Mutating an antibody against a secreted Stenotrophomonas protein

The target is a secreted protein from Stenotrophomonas, or possibly one domain of it. Its binding site lies mostly on beta strands and mixes charged and hydrophobic side chains.

Target sequence: MIKPIAATLLLSFASLSAHAASTWRCDYIYEGDIADSHYVEANSQSQAMQRTREWAAGQNFLIDRFLGCRPA

The binder is an antibody Fv, made of heavy and light variable domains.

Starting design: VH: EVQLVESGGGLVQPGGSLRLSCAASGFTISDYAMHWVRQAPGKGLEWVASINLDLGVKSYADSVKGRFTISADTSKNTAYLQMNSLRAEDTAVYYCARDRDSSTYFFYGDGLDYWGQGTLVTVSS VL: DIQMTQSPSSLSASVGDRVTITCRASQSDEYAEVAWYQQKPGKAPKLLIYSDDKLQSGVPSRFSGSRSGTDFTLTISSLQPEDFATYYCQQGNWAFRYTFGQGTKVELK

Residues are numbered sequentially along each chain, rather than by an antibody convention. All structures and outcomes here come from computation, not measurement.

Problem: The starting design is the first running best. What follows from mutating heavy lysine 58 to arginine, heavy serine 59 to glycine and light aspartate 29 to asparagine?

Solution: Predicted binding is weaker. The candidate cannot be placed reliably, so only the old contacts offer clues. Heavy Lys58 forms a salt bridge with target Asp33, and light Asp29 with target Arg25 and Arg70. Neutral asparagine cannot keep that charge pairing, which may contribute.

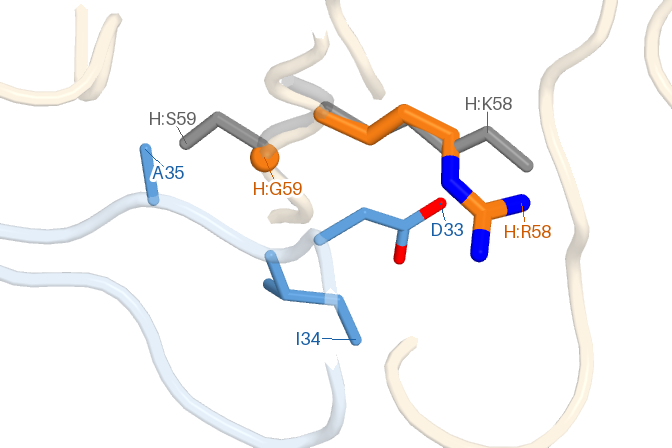
Heavy lysine 58 to arginine and serine 59 to glycine are overlaid on the earlier pose near target Asp33, Ile34 and Ala35, with old side chains gray, new ones orange and target residues blue. In every panel, a dashed line is a polar contact in that particular model; the discussion ignores those that don't recur across predictions.

Problem: How does a candidate fare with heavy glycine 56 to leucine, heavy lysine 58 to aspartate and light serine 28 to glycine?

Solution: It is far inferior by the score, and its placement is uncertain. Heavy Gly56 and light Ser28 only graze the target. The likelier cause is heavy position 58, where a negative charge replaces the positive partner of target Asp33.

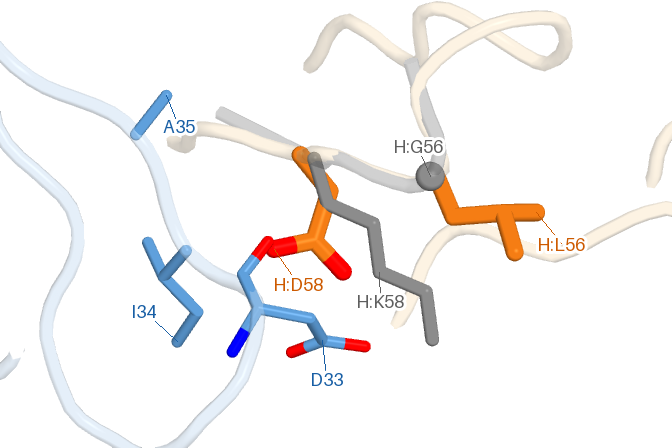
Heavy lysine 58 to aspartate and glycine 56 to leucine are overlaid on the earlier pose beside target Asp33, Ile34 and Ala35.

Problem: What comes of heavy valine 57 to lysine, light asparagine 93 to aspartate and light arginine 97 to asparagine?

Solution: The calculation strongly disfavors the candidate and gives no dependable structure. In the running best, heavy Val57 rests against target Ile29 and Ala35, light Asn93 hydrogen-bonds to target Arg25, and light Arg97 pairs with target Asp36. Putting a charge on a hydrophobic patch and removing a salt bridge could both hurt.

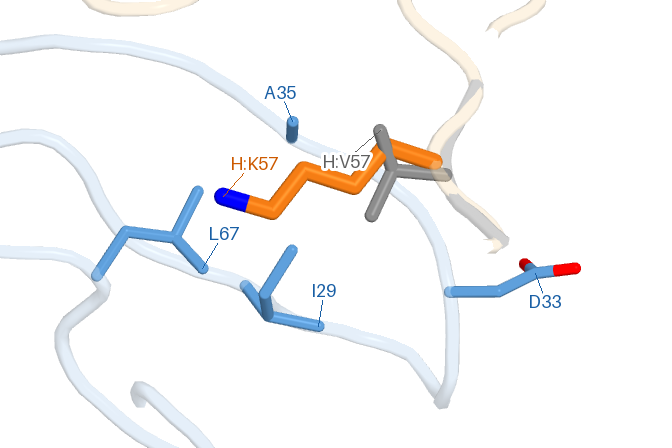
Heavy valine 57 to lysine is overlaid on the earlier pose near target Ile29, Ala35 and Leu67.

Problem: What is the effect of light serine 28 to arginine and light glutamate 30 to isoleucine, both in CDR-L1?

Solution: The candidate is a better predicted binder and becomes the running best. The old residues only brush the target. Now light Arg28 hydrogen-bonds to the backbone of target Ala72, and light Ile30 lies against that alanine. A closer fit around the end of the target chain plausibly explains the gain.

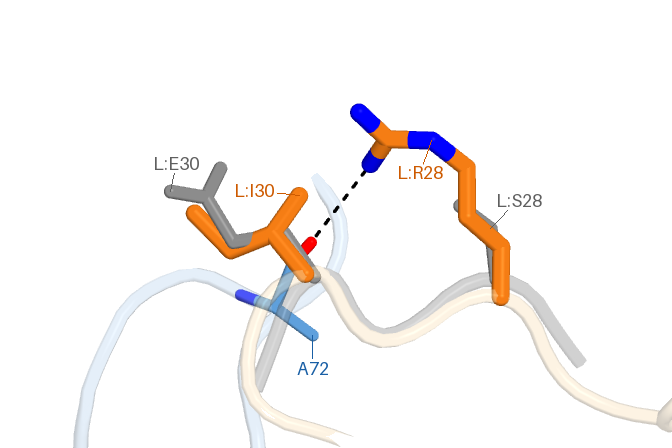
Light serine 28 to arginine and glutamate 30 to isoleucine appear beside target Ala72.

Problem: How do heavy serine 59 to leucine, heavy phenylalanine 106 to leucine and light asparagine 93 to glutamate change the prediction?

Solution: Predicted binding is much weaker. Heavy Leu59 meets target Ala35 and light Glu93 gains a salt bridge with target Arg25, but heavy position 106 leaves target Leu67. The binder shifts, losing the heavy Lys65 hydrogen bond to target Tyr30 and the packing of light Ile2 and Gln27 against target Tyr39. These losses seem to outweigh the gains.

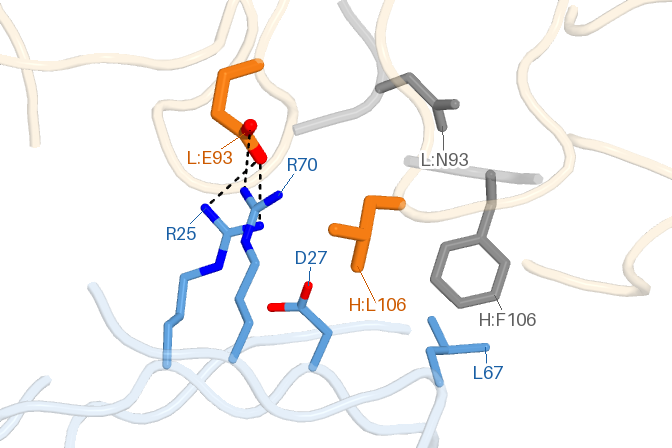
Heavy phenylalanine 106 to leucine and light asparagine 93 to glutamate are shown with target Arg25, Leu67 and Arg70.

Problem: What happens with heavy phenylalanine 107 to serine in CDR-H3 and light phenylalanine 96 to leucine in CDR-L3?

Solution: The candidate is about level by the score, so the running best stays. Both old rings touch target Asp27, and light Phe96 also reaches target Ala35, Asp36 and Leu67. Neither replacement holds a contact. In the shifted pose, however, heavy Ser59 hydrogen-bonds to the target Ala35 backbone and light Ala95 settles against target Ala35 and Asp36, perhaps compensating.

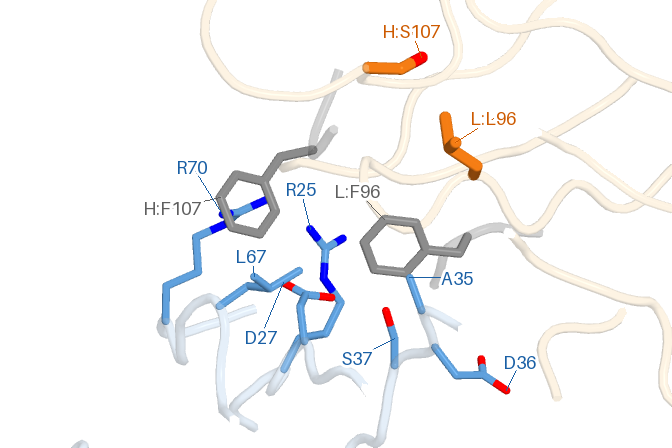
Light phenylalanine 96 to leucine and heavy phenylalanine 107 to serine appear near target Asp27, Ala35, Asp36 and Leu67.

Problem: What results from heavy serine 59 to arginine, light glutamine 27 to asparagine and light phenylalanine 96 to tyrosine?

Solution: This is a far poorer predicted binder. Heavy Arg59 gains a salt bridge with target Asp36, but light Tyr96 loses the phenylalanine's contacts and the shorter light Asn27 scarcely reaches target Tyr39. The binder also moves, parting heavy Val57 from target Ala35 and breaking the hydrogen bond to target Tyr30. The added charge pair apparently cannot offset this.

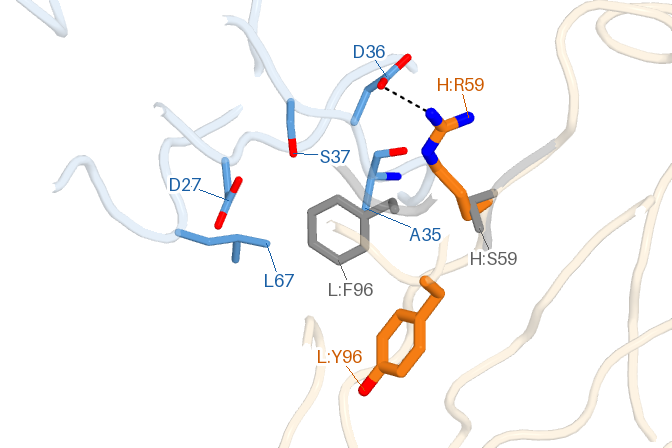
Light phenylalanine 96 to tyrosine and heavy serine 59 to arginine are drawn with target Ala35, Asp36 and Leu67.

Problem: Where do heavy phenylalanine 106 to asparagine, light arginine 28 to tryptophan and light tryptophan 94 to glutamate leave the design?

Solution: It is inferior by the score. Heavy position 106 loses target Leu67, and light position 28 loses its hydrogen bond to target Ala72. Light Glu94 forms a salt bridge with target Arg25, whereas tryptophan lies against target Arg25 and Arg70. A broad ring may suit these flat arginine groups better, though that mutation is not isolated.

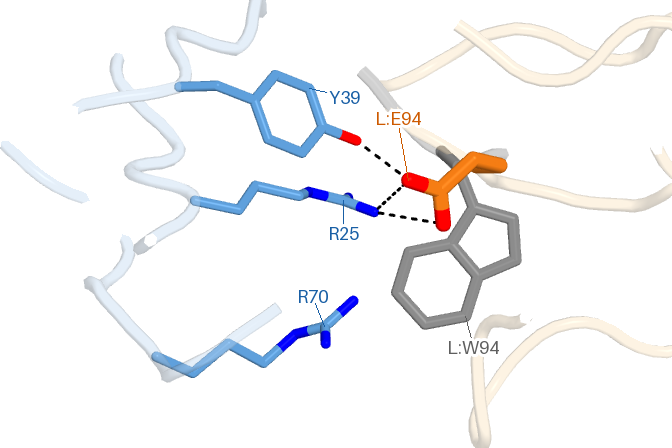
Light tryptophan 94 to glutamate is shown with target Arg25, Tyr39 and Arg70.

Problem: How does the calculation treat heavy valine 57 to alanine, heavy lysine 58 to histidine and light aspartate 29 to tyrosine?

Solution: The candidate is heavily disfavored by the calculation, and its new contacts cannot be read with confidence. Alanine offers target Ile29 and Ala35 less surface than valine. The other mutations probably remove the salt bridges to target Asp33, Arg25 and Arg70.

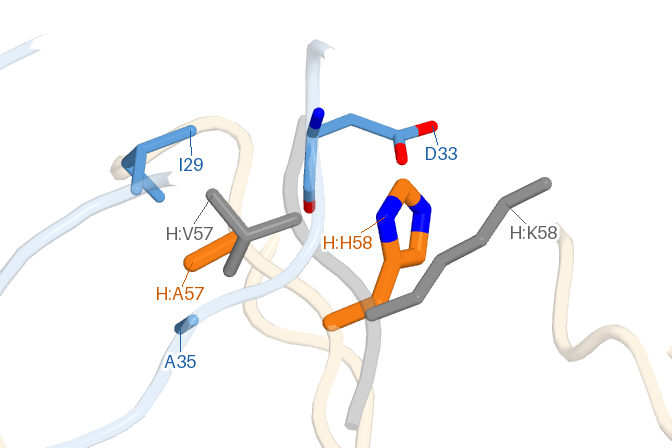
Heavy lysine 58 to histidine and valine 57 to alanine appear with target Ile29, Asp33 and Ala35.

Problem: What follows from heavy glycine 56 to serine and light isoleucine 30 to histidine?

Solution: Predicted binding is essentially unchanged, and neither mutation is kept. Heavy position 56 still only skims target Asp33. Light position 30 trades packing against target Ala72 for a backbone hydrogen bond with it. The pose shifts, with gains and losses elsewhere that appear to cancel.

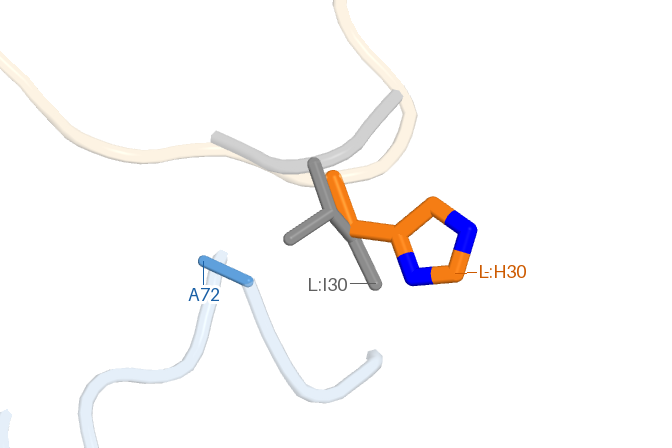
Light isoleucine 30 to histidine is drawn beside target Ala72.

Problem: How does a candidate with heavy valine 57 to tyrosine, light asparagine 93 to aspartate and light phenylalanine 96 to lysine compare?

Solution: It is a poorer predicted binder. Heavy Tyr57 adds contact with target Leu67, but light Lys96 keeps none of the ring's packing. Light Asp93 pairs with target Arg25 while sitting near target Asp27, and the altered pose brings heavy Asp62 near target Asp36. Lost packing and repulsion between acids are plausible causes.

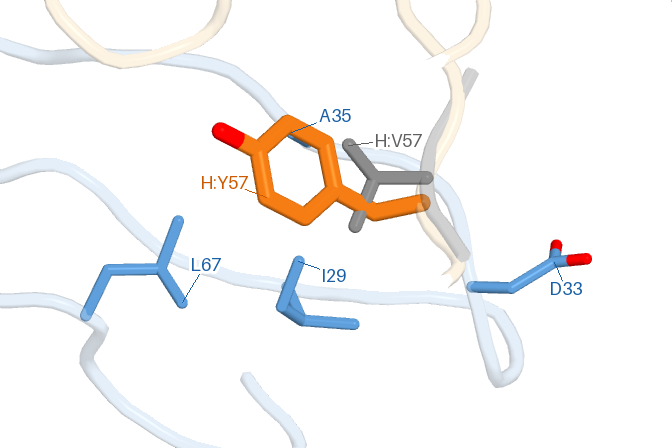
Heavy valine 57 to tyrosine is shown near target Ile29, Ala35 and Leu67.

Problem: What comes of heavy alanine 33 to tyrosine, heavy valine 57 to isoleucine and light alanine 95 to asparagine?

Solution: Superior by the score, this candidate becomes the running best. Heavy Ile57 preserves the hydrophobic contact with target Ile29 and Ala35. Light Asn95 turns a glancing contact into a backbone hydrogen bond to target Ser37, which may help, although light Trp94 loses target Arg70. Heavy position 33 has no lasting target contact before or after.

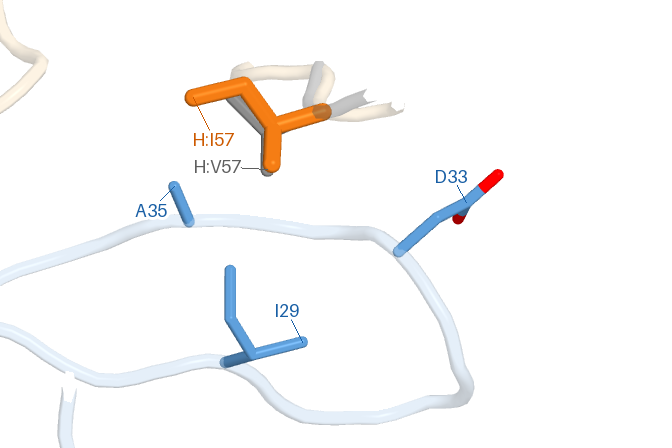
Heavy valine 57 to isoleucine appears with target Ile29, Asp33 and Ala35.

Problem: What is the effect of heavy phenylalanine 106 to tryptophan, light tyrosine 31 to tryptophan and light arginine 97 to threonine?

Solution: Predicted binding is far weaker. Light Trp31 keeps contact with target Arg70 and adds a hydrogen bond to the target Pro71 backbone, but heavy position 106 loses that arginine. Light Thr97 gives up the salt bridge to target Asp36, which now has heavy Asp62 nearby. This poorer charge balance may matter, as may a lost hydrogen bond to target Tyr30.

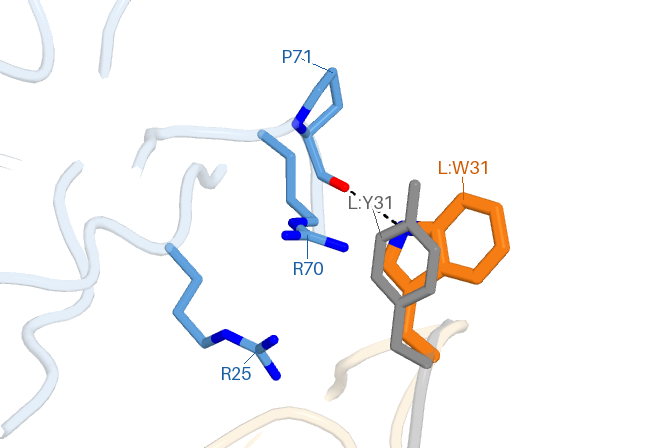
Light tyrosine 31 to tryptophan is drawn with target Arg25, Arg70 and Pro71.

Problem: What happens with light arginine 28 to methionine, light aspartate 29 to leucine and light asparagine 95 to aspartate?

Solution: The result is a much poorer predicted binder, with no trustworthy pose. Light Arg28 is only marginally in contact in the running best, so the other mutations are likelier causes. Leucine cannot reproduce light Asp29's salt bridge to target Arg25 or its hydrogen bond to target Tyr39. Light Asp95 may also bring negative charge near target Asp36.

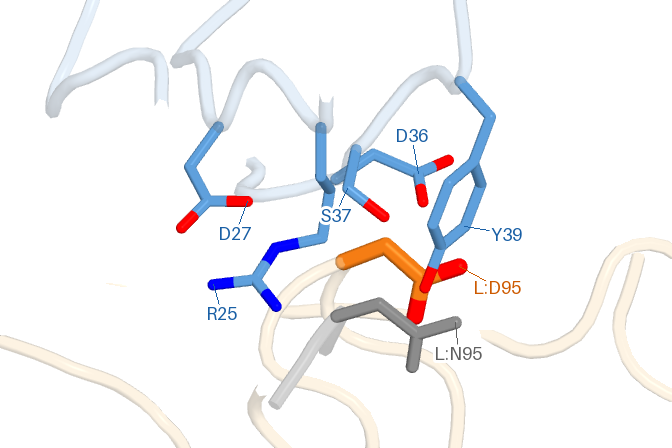
Light asparagine 95 to aspartate is overlaid on the earlier pose near target Asp27, Asp36 and Ser37.

Problem: How do light arginine 28 to phenylalanine, light aspartate 29 to isoleucine and light asparagine 95 to threonine fare?

Solution: Together they are far inferior by the score. Light Phe28 and Ile29 do not engage the target, and light Thr95 loses the hydrogen bond to target Ser37. Light Ile2 and Gln27 leave target Tyr39, and light Ile30 loses its backbone bond to target Ala72. This suggests that light Asp29 helps hold its neighbors in place.

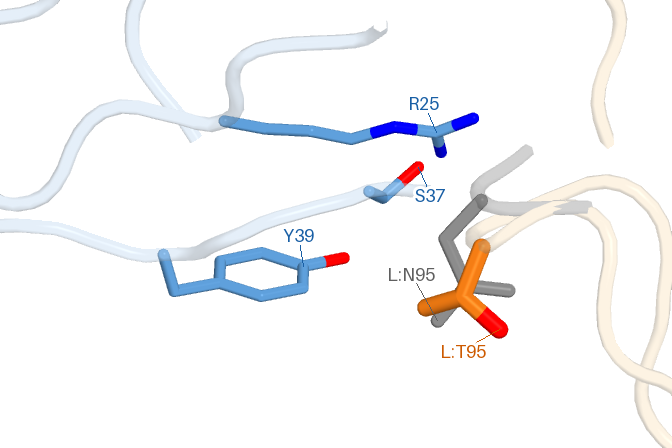
Light asparagine 95 to threonine is shown with target Arg25, Ser37 and Tyr39.

Problem: What results from heavy phenylalanine 106 to aspartate, light asparagine 93 to glycine and light tyrosine 98 to phenylalanine?

Solution: The calculation favors this candidate, which becomes the running best. Heavy position 106 gives up its contact with target Arg70, and neither light position steadily touches the target before or after. The contacts do not explain the gain.

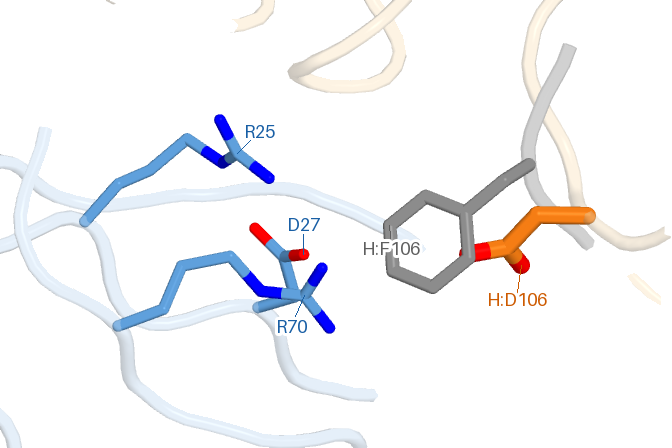
Heavy phenylalanine 106 to aspartate appears near target Arg25, Asp27 and Arg70.

That candidate is the best overall, and a far better predicted binder than the start. It carries the new residues heavy Tyr33, Ile57 and Asp106, and light Arg28, Ile30, Gly93, Asn95 and Phe98.

Final design: VH: EVQLVESGGGLVQPGGSLRLSCAASGFTISDYYMHWVRQAPGKGLEWVASINLDLGIKSYADSVKGRFTISADTSKNTAYLQMNSLRAEDTAVYYCARDRDSSTYDFYGDGLDYWGQGTLVTVSS VL: DIQMTQSPSSLSASVGDRVTITCRASQRDIYAEVAWYQQKPGKAPKLLIYSDDKLQSGVPSRFSGSRSGTDFTLTISSLQPEDFATYYCQQGGWNFRFTFGQGTKVELK

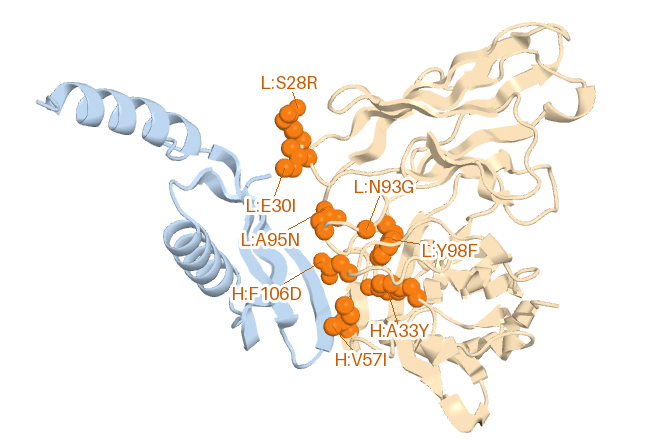
The whole final complex shows the target in pale blue, the binder in pale orange and side chains that differ from the start as orange spheres.

Against this target, the predictions favor matched charges: heavy Lys58 facing target Asp33, light Arg97 facing target Asp36, and light Asp29 facing target Arg25 while hydrogen-bonding to target Tyr39. Every candidate that replaces one of these is disfavored, though always alongside other mutations. Backbone hydrogen bonds tie heavy Lys58 to target Asp33 and Ala35, light Asn95 to target Ser37, and light Ile30 to target Ala72.

For packing, the predictions favor branched hydrophobic side chains at heavy 57 and light 30, against target Ala35 and Ala72 respectively. The best model keeps aromatic rings at light 31 and 94 beside the target arginines, and at light 96 by target Leu67, although leucine there is tolerated in one combination. The framework contributes too, with heavy Tyr60 on target Ile34, heavy Lys65 on target Tyr30 and light Ile2 on target Tyr39.

The predictions argue against combinations that put an acid at light 93, remove the established salt bridges, or gain a new charge pair at the cost of the surrounding packing.